A leucine on an exposed strand marks this site on an exonuclease domain-containing protein from Rhodococcus, with a loop and a helix alongside. All structures and effects described here came from computation, and none was measured in an experiment.

Target sequence: MTSTQTSPQQWARGMLVPGRAAVLDVESTNLDGSIIEICVLDAATGNPLLDTLVDPGDVPMHPDAYAVHGIALADLIGAPGWSTVHQALIAVTTGRVTLSYHSEFDRGRVLHDCARHGLDPAHLADPEMWGCIMRMRSQAEGTEKSIRLDGGHRARSDAAAARTVLLGIAEGTSAPSTTVDPATTSHLPL

Starting minibinder, 65 residues: MEREEIGEYVIEQIEDAGRVYLQLEGPGVTVRPPINPDDEEQVESAREILLEIAEAQERRRRRRR

Co-folded model of the target and the binder:
Amino acid sequence: MTSTQTSPQQWARGMLVPGRAAVLDVESTNLDGSIIEICVLDAATGNPLLDTLVDPGDVPMHPDAYAVHGIALADLIGAPGWSTVHQALIAVTTGRVTLSYHSEFDRGRVLHDCARHGLDPAHLADPEMWGCIMRMRSQAEGTEKSIRLDGGHRARSDAAAARTVLLGIAEGTSAPSTTVDPATTSHLPL
Amino acid sequence: MEREEIGEYVIEQIEDAGRVYLQLEGPGVTVRPPINPDDEEQVESAREILLEIAEAQERRRRRRR
């Protein structure tokens, strides 16, 4: 038993306080590869704080990753490199909790590229500075299963889809199936 | 600070919800670091990052392939 528990709804409401959190998504060359696109949204407003392609340099593109996001290595030539994007990423996430749909994946990609370039990941190395929307969604829905994100498979559309899930958790609803939902037990676990 | 244009990319100071940012905006890119406008070193550091991105993006956009 933990003495201080925050329900998924209370957690999501806290993350939506202005200035408190950002919602991040990346696309990469592989599950264990380098970032090629990154988007960071203000969690409270949905406005972009960072949205850019990233030139990963001389790394291969896995066919399964390409099948998902449709970004070819040729499309990335001349985009800003990770060294430059990393500076922007640190700047826009400082002072915020960094949320993503599958935070272990996105954090892993950030750490991978920081290590590959000899760069300090700063607060992004600390898993306590991240929040996982997928895990909190599953808790809010009372399931052990991970729930697939209905996104567009590009960083901005996936970040926006993740933020929509965050908003839904904060509201405490199963929309669109709320036609008979009483929605009366805001602080109770399922 | 004054608005700067690099091709179709614009760097300018903005205010949103009581916070001040230096923003780069243009085709395919948004970067909006927060700034304290009275901290000249922070503003110049943010500007240098945004300029590097803007110049790279403008070169890439002009180069069709």
């Amino acid at each position: 038993m933990t003495s201080t528990q925050t329900s998924p709804q209370q957690w999501a409401r806290g993350m939506l306080v202005p200035g408190r959190a950002a919602v991040l998504d990346v696309e990469s060359t592989n599950l264990d590869g380098s970032i090629i696109e990154i988007c960071v949204l203000d969690a409270a407003t949905g406005n972009p704080l960072l949205d850019t392609l990233v030139d990963p340099g001389d790394v291969p593109m896995h066919p399964d990753a390409y099948a998902v996001h449709g970004i070819a290595l040729a499309d990335l030539i001349g985009a800003p490199g990770w060294s430059t994007v990393h500076q922007a990423l640190i700047a826009v996430t400082t002072g915020r909790v960094t949320l993503s749909y599958h935070s272990e994946f996105d954090r892993g990609r950030v750490l991978h590229d920081c290590a590959r370039h000899g760069l300090d990941p700063a607060h992004l190395a600390d898993p306590e500075m991240w929040g996982c929307i997928m895990r909190m969604r599953s808790q809010a829905e009372g399931t052990e299963k991970s729930i697939r994100l209905d996104g567009g498979h590009r960083a901005r559309s996936d970040a926006a889809a993740a933020r929509t899930v965050l908003l839904g958790i904060a509201e405490g609803t199963s929309a669109p199936s709320t036609t008979v939902d009483p929605a009366t037990t805001s602080h109770l676990p399922l | 600070m004054e608005r700067e244009e690099i091709g179709e990319y614009v760097i300018e100071q903005i205010e949103d919800a009581g916070r001040v940012y230096l923003q780069l905006e243009g085709p395919g890119v948004t970067v909006r670091p927060p700034i304290n406008p009275d901290d000249e070193e922070q503003v110049e550091s943010a500007r240098e990052i945004l300029l590097e991105i803007a110049e790279a993006q403008e070169r890439r956009r002009r180069r069709r392939r």

At the start, binder residues 30 to 32 paired with the target strand from L49 to D51. The binder's helix lay across target T84 and Q87 and reached the stretch from D75 to P80.

## Design 1: T30->I

Binder T30 rested against target P48 and shared a backbone hydrogen bond with target D51. Predicted binding was unchanged, and the starting design remained the current lead. Isoleucine kept both contacts, suggesting that the threonine hydroxyl was dispensable.

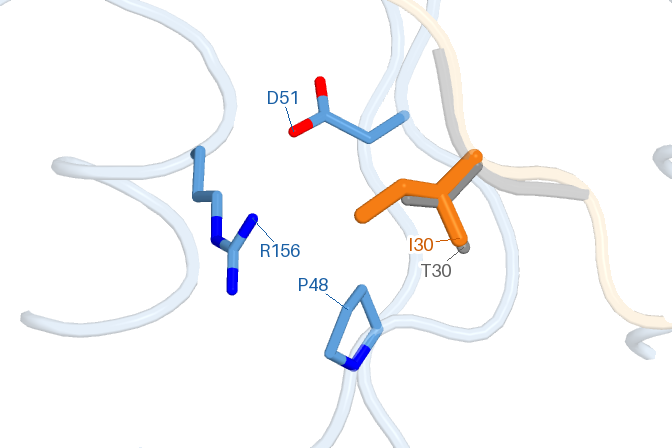
T30->I near target P48, D51 and R156, with the old side chain gray, the new one orange and target residues blue. Only one of the repeated predictions is pictured each time, with dashes for its possible hydrogen bonds; a bond that most other predictions lack is treated as absent in the text.

## Design 2: R19->I

Binder R19 sat near another positive residue, target R96. The substitution was predicted to improve binding and was carried forward. I19 only grazed target G19 and R96, while binder Y21 settled against target L49. Relief of charge repulsion probably contributed.

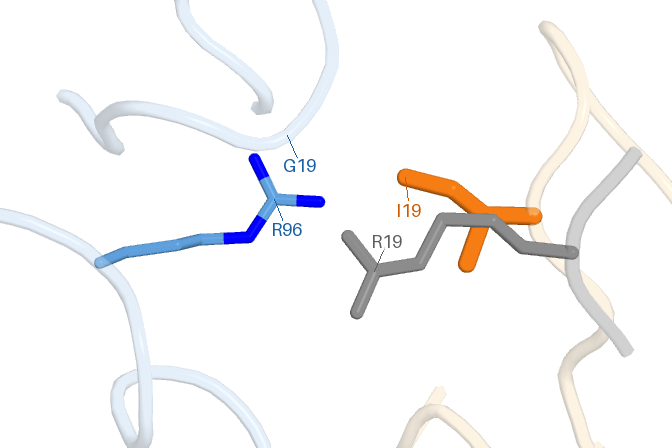
R19->I beside target G19 and R96.

## Design 3: D16->K/I19->T/R60->Q

Binder D16 hydrogen-bonded to target N47 near the like-charged D42, and binder I19 made only light contact. Binder R60 bonded to the backbone of target D75 and I77. Predicted binding was reduced. Q60 preserved those bonds, but K16 and T19 made no stable contact and binder Y21 lost target L49 and R96, so the cost may have arisen in the binder's strands.

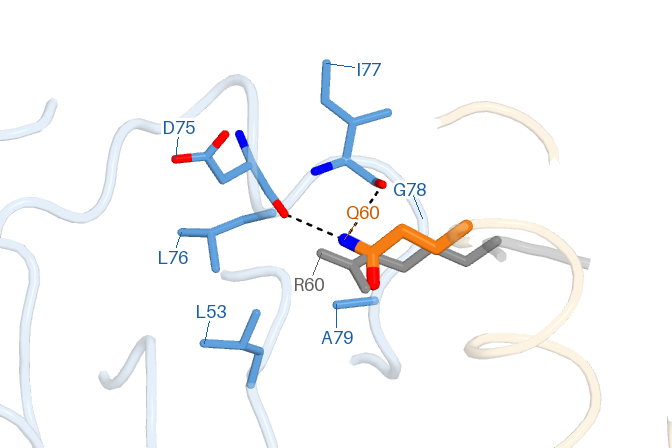
R60->Q beside target D75 to A79.

## Design 4: A17->M/A56->G

Binder A17 brushed target P18 and T45, and binder A56 brushed target G78. The pair left predicted binding about the same. M17 packed more fully against its neighbours and G56 lost contact; these effects were perhaps small or offsetting.

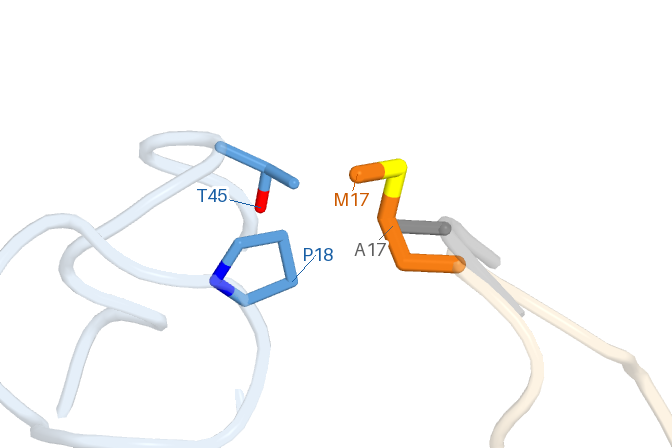
A17->M with target P18 and T45.

## Design 5: T30->D/R32->I/P33->V

Binder T30 and R32 paired with the backbone of target D51 and L49, while binder P33 skimmed target A91 and V92. Predicted binding was greatly reduced. The pairing survived, and D30 gained a salt bridge to target R156 but sat close to the negative target D51. That repulsion or the loss of arginine could have been responsible.

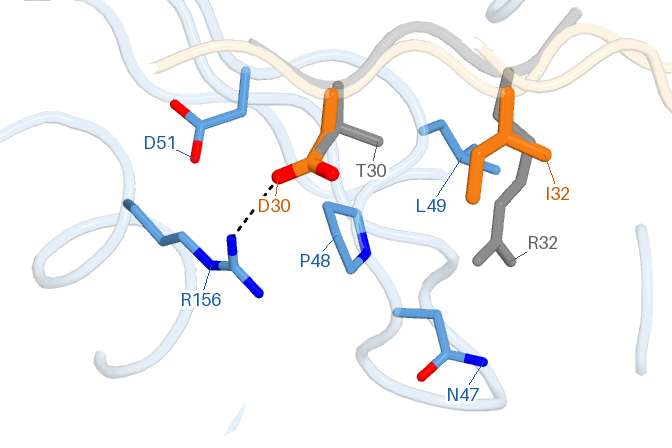
T30->D/R32->I with target P48, L49, D51 and R156.

## Design 6: D16->Y/G28->V/I53->H

Binder D16 bonded to target N47, binder G28 lay lightly along target D51 to L53, and binder I53 packed against target T84. This set was predicted to impair binding severely. Y16 lost the hydrogen bond, V28 made little contact, and H53 added target P80. The lost bond or strain from replacing a loop glycine may have outweighed the added packing.

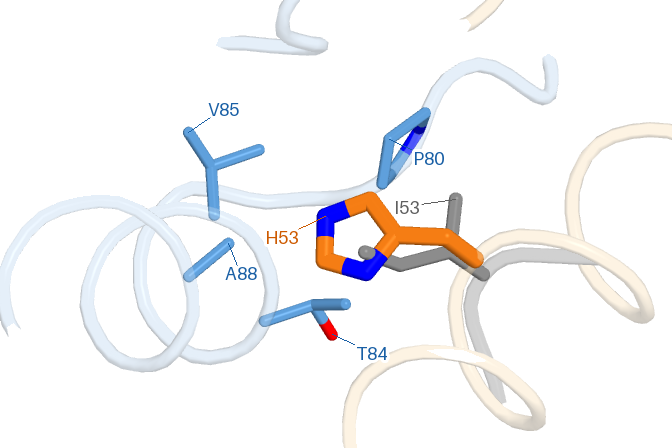
I53->H near target P80, T84 and A88.

## Design 7: R32->Y/I49->M/R64->K

Binder R32 lay on target L49, binder I49 on target Q87 and A88, and binder R64 just reached target A74 and D75. Predicted binding was sharply reduced. Y32 and M49 kept the old contacts, while K64 had none that lasted. Binder D16 and Y21 lost target N47 and L49 respectively, hinting at an indirect disturbance.

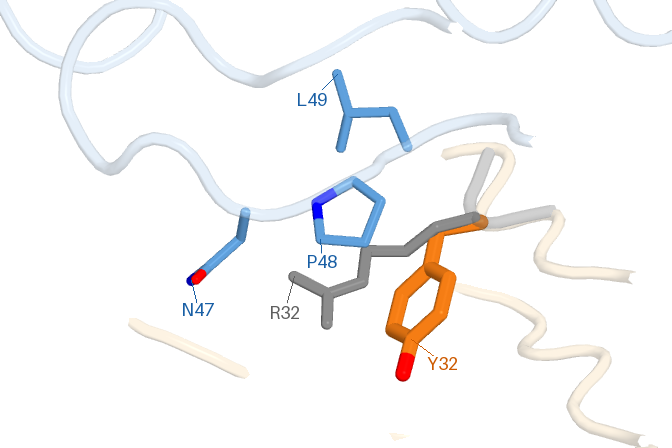
R32->Y beside target N47, P48 and L49.

## Design 8: I53->V/Q57->N

In the binder's helix, I53 contacted target T84 and Q57 contacted target P80. Shortening both was predicted to boost binding, and this became the current lead. Each new side chain touched the target less, but binder A56 now met target P80 and binder P33 met target V92. Smaller residues may have let the binder seat more closely.

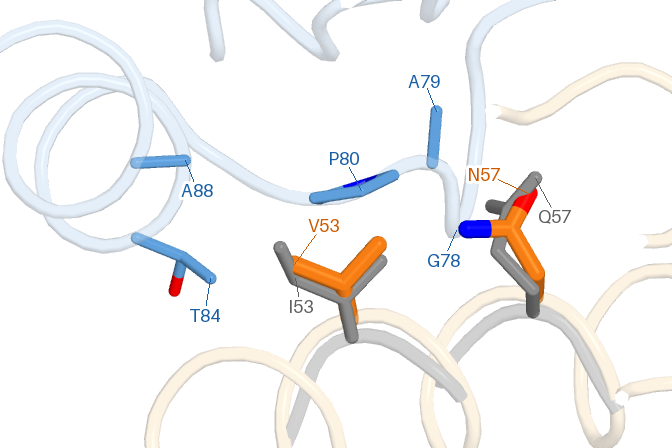
I53->V/Q57->N facing target P80 and T84.

## Design 9: E15->T/E52->T/R63->A

Binder E15 had no stable contact, E52 hydrogen-bonded to target T84, and binder R63 grazed target I77 and G78. Predicted binding was essentially unchanged. The threonine at 52 still packed against target T84 without the hydrogen bond, which therefore seemed inessential.

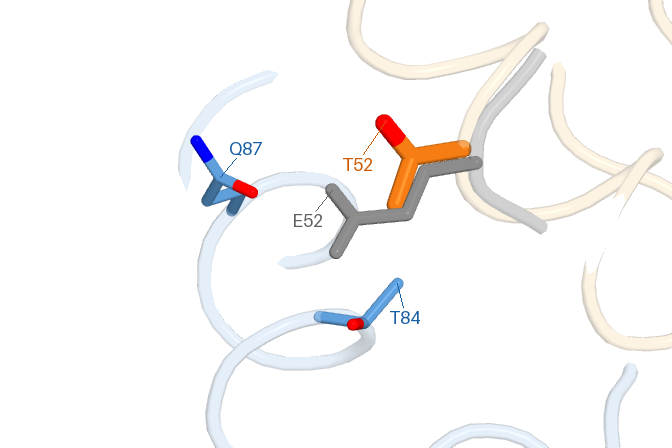
E52->T with target T84 and Q87.

## Design 10: G28->A/R32->L

Binder G28 skimmed target D51 and T52, and binder R32 paired with target L49. The substitutions were predicted to diminish binding greatly. A28 packed against target T52, but L32 lost its backbone bond and only brushed target A91 and V92. Binder V29 now bonded to target D51, suggesting that the strand had slipped out of register.

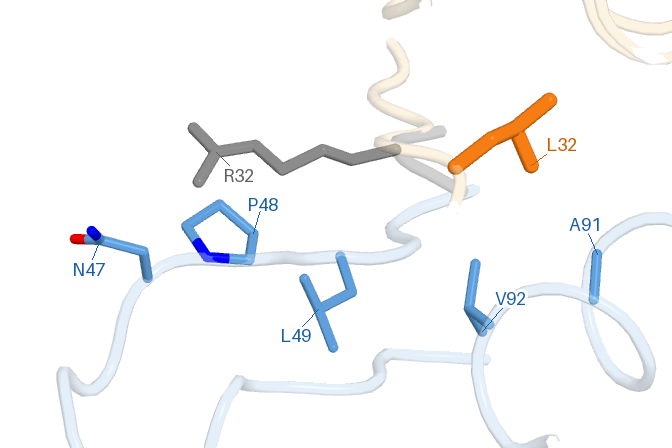
R32->L with target L49, A91 and V92.

## Design 11: N36->D/E48->Q/R60->Y

Of these binder residues, only R60 steadily engaged the target, at D75 and I77 to A79. Predicted binding held level. Y60 gave up the bond to target I77 but packed against target L53 and I77, possibly an even trade.

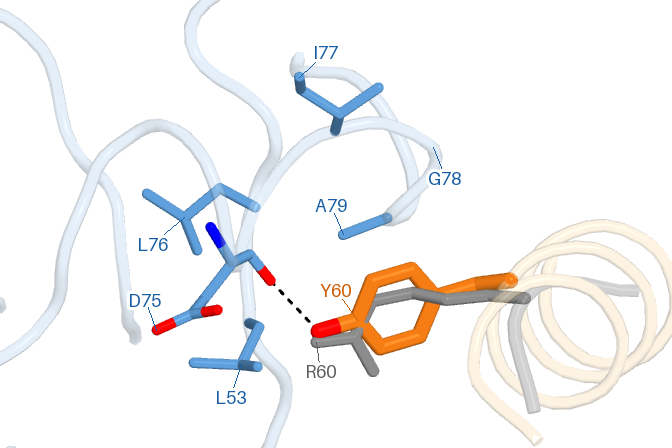
R60->Y near target L53 and D75 to A79.

## Design 12: T30->Y/I49->G/R63->H

Binder T30 met target P48 and D51, binder I49 covered target Q87 and A88, and binder R63 lightly touched target I77 and G78. A large reduction in predicted binding followed. Y30 kept its contacts and H63 stayed marginal, whereas G49 lost contact altogether. Glycine was the likeliest cause, since it removes hydrophobic packing and tends to destabilize helices, though it was not tested alone.

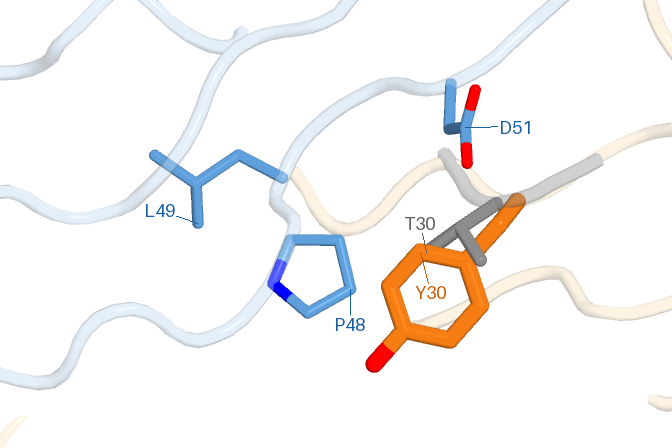
T30->Y beside target P48, L49 and D51.

## Design 13: E52->T/R60->Y

Binder E52 hydrogen-bonded to target T84, and binder R60 to target D75 and I77. No clear change in binding was predicted. Of those bonds only the one to D75 remained, but the tyrosine's wider packing, extending to target L53 and L76, may have compensated.

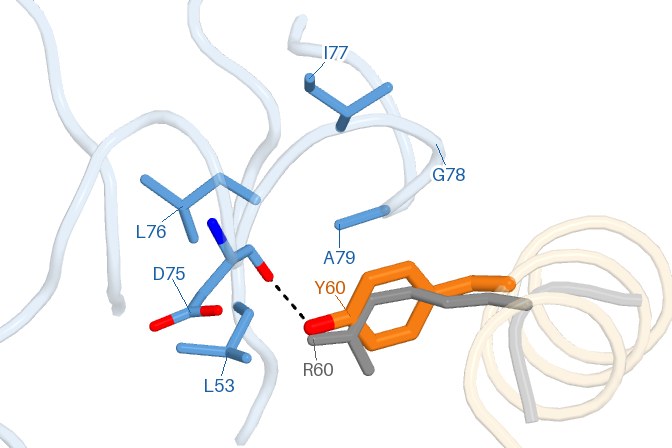
R60->Y with target L53, L76 and I77.

## Design 14: R60->Y

Binder R60, which lay over target G78 and A79, was replaced alone. Predicted binding was unchanged. The ring again spread over the target loop, binder Y21 bonded to target D42, and binder R64 packed against target D75. Position 60 apparently did not require a positive charge.

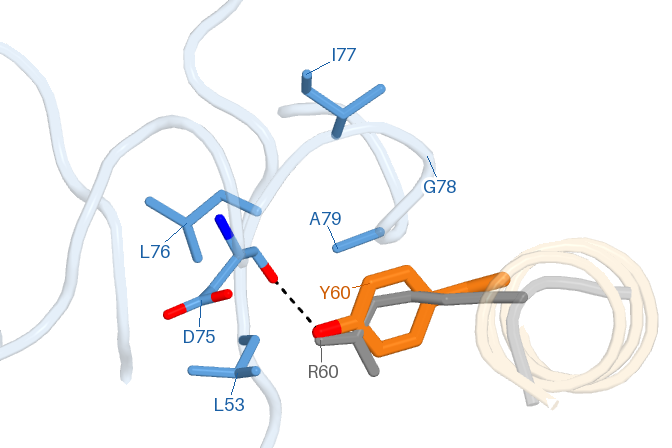
R60->Y alongside target D75 to A79.

## Design 15: A17->K/R60->V/R64->S

Binder A17 brushed target P18 and T45, binder R60 bonded to target D75 and I77, and binder R64 formed a salt bridge with target D75. Together the substitutions were predicted to impair binding strongly. K17 made little contact, V60 kept its packing without the hydrogen bonds, and S64 lost the bridge. Stripping polar contacts from both helix positions plausibly loosened that end.

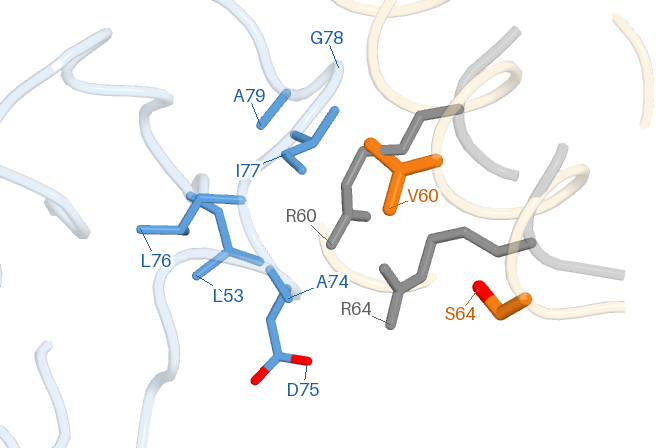
R60->V/R64->S near target A74 to A79.

## Design 16: I35->V/N57->Q/R60->Y

Binder I35 had no stable contact, N57 grazed target P80, and binder R60 held the backbone of target D75 and I77. Predicted binding was improved, making this the current lead. V35 remained out of contact, the restored Q57 touched lightly, and Y60 bonded to target D75 while covering I77 to A79. Binder Y21, V53 and R64 gained contacts with target D42, T84 and D75 respectively. Each had also appeared in neutral designs, so the contacts did not readily explain the gain.

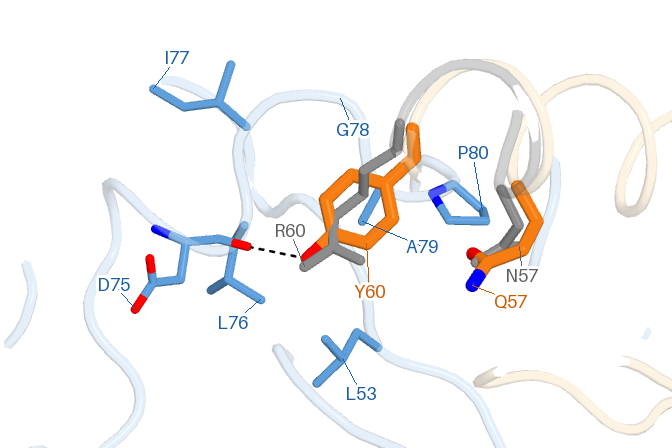
N57->Q/R60->Y beside target D75 to P80.

## Design 17: R64->Q

Binder R64 engaged target D75 through packing, a hydrogen bond and a salt bridge. Replacing it left predicted binding unchanged. Q64 scarcely reached that aspartate, suggesting that these contacts at the helix tip added little.

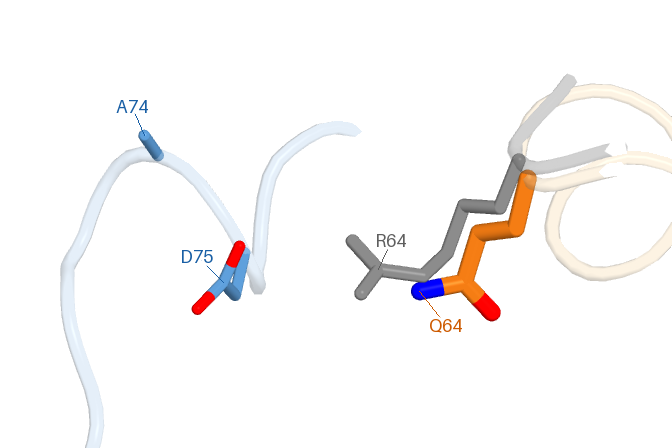
R64->Q with target A74 and D75.

## Design 18: D16->T/R32->P/P34->S

Binder D16 bonded to target N47, binder R32 paired with target L49, and binder P34 skimmed target A91 and V92. Predicted binding was greatly reduced, and the binder could not be placed reliably. Proline lacks a backbone amide hydrogen and may have broken the strand pairing, though no dependable structure showed this.

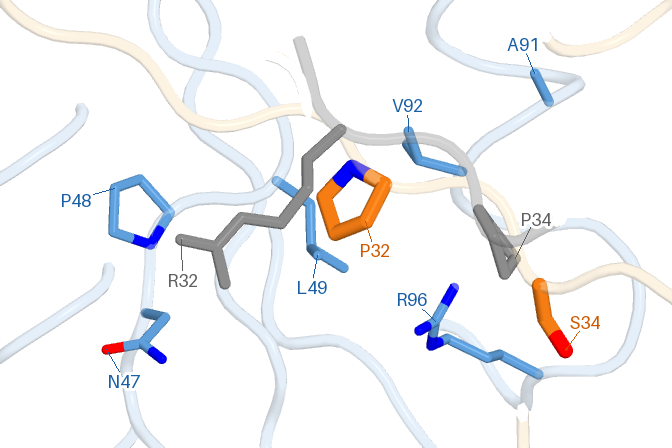
R32->P/P34->S with target L49, A91 and V92.

## What the predictions favored

Design 16 was the best overall, with predicted binding far better than at the start. It carried R19->I/I35->V/I53->V/R60->Y, position 57 having returned to glutamine.

Final sequence: MEREEIGEYVIEQIEDAGIVYLQLEGPGVTVRPPVNPDDEEQVESAREILLEVAEAQERYRRRRR

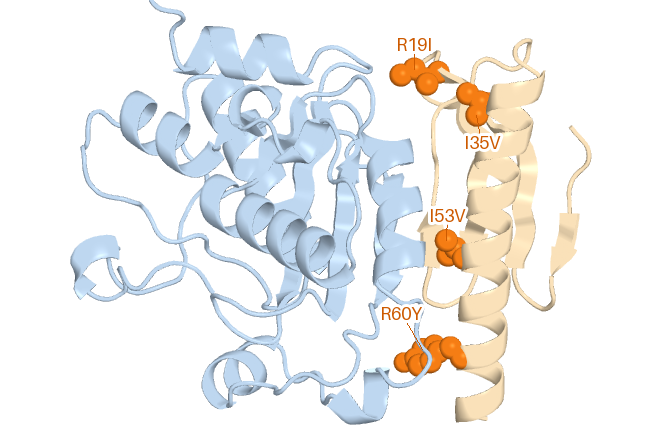
The final complex, with the target pale blue, the binder pale orange and side chains that differ from the start as orange spheres.

The predictions favored a binder whose residues 30 to 32 paired in register with target L49 to D51. Binder position 30 accepted threonine or isoleucine. Arginine was safest at 32 and aspartate at 16: every replacement fared worse, although always alongside other substitutions. Nearby, isoleucine was preferred to arginine at binder position 19, facing target R96, with binder Y21 against target L49.

Along the binder's helix, the favored pattern was a hydrophobic residue at 49 against target Q87 and A88, a compact valine at 53 by target T84, and tyrosine or arginine at 60, able both to cover the target loop and to hydrogen-bond to the backbone at D75. Binder positions 52, 63 and 64 were more forgiving. The predictions argued against positive charge at binder position 19 and, less certainly because the substitutions came in groups, against an acid facing target D51, replacing binder G28, glycine at binder position 49, or a short nonpolar side chain at 60.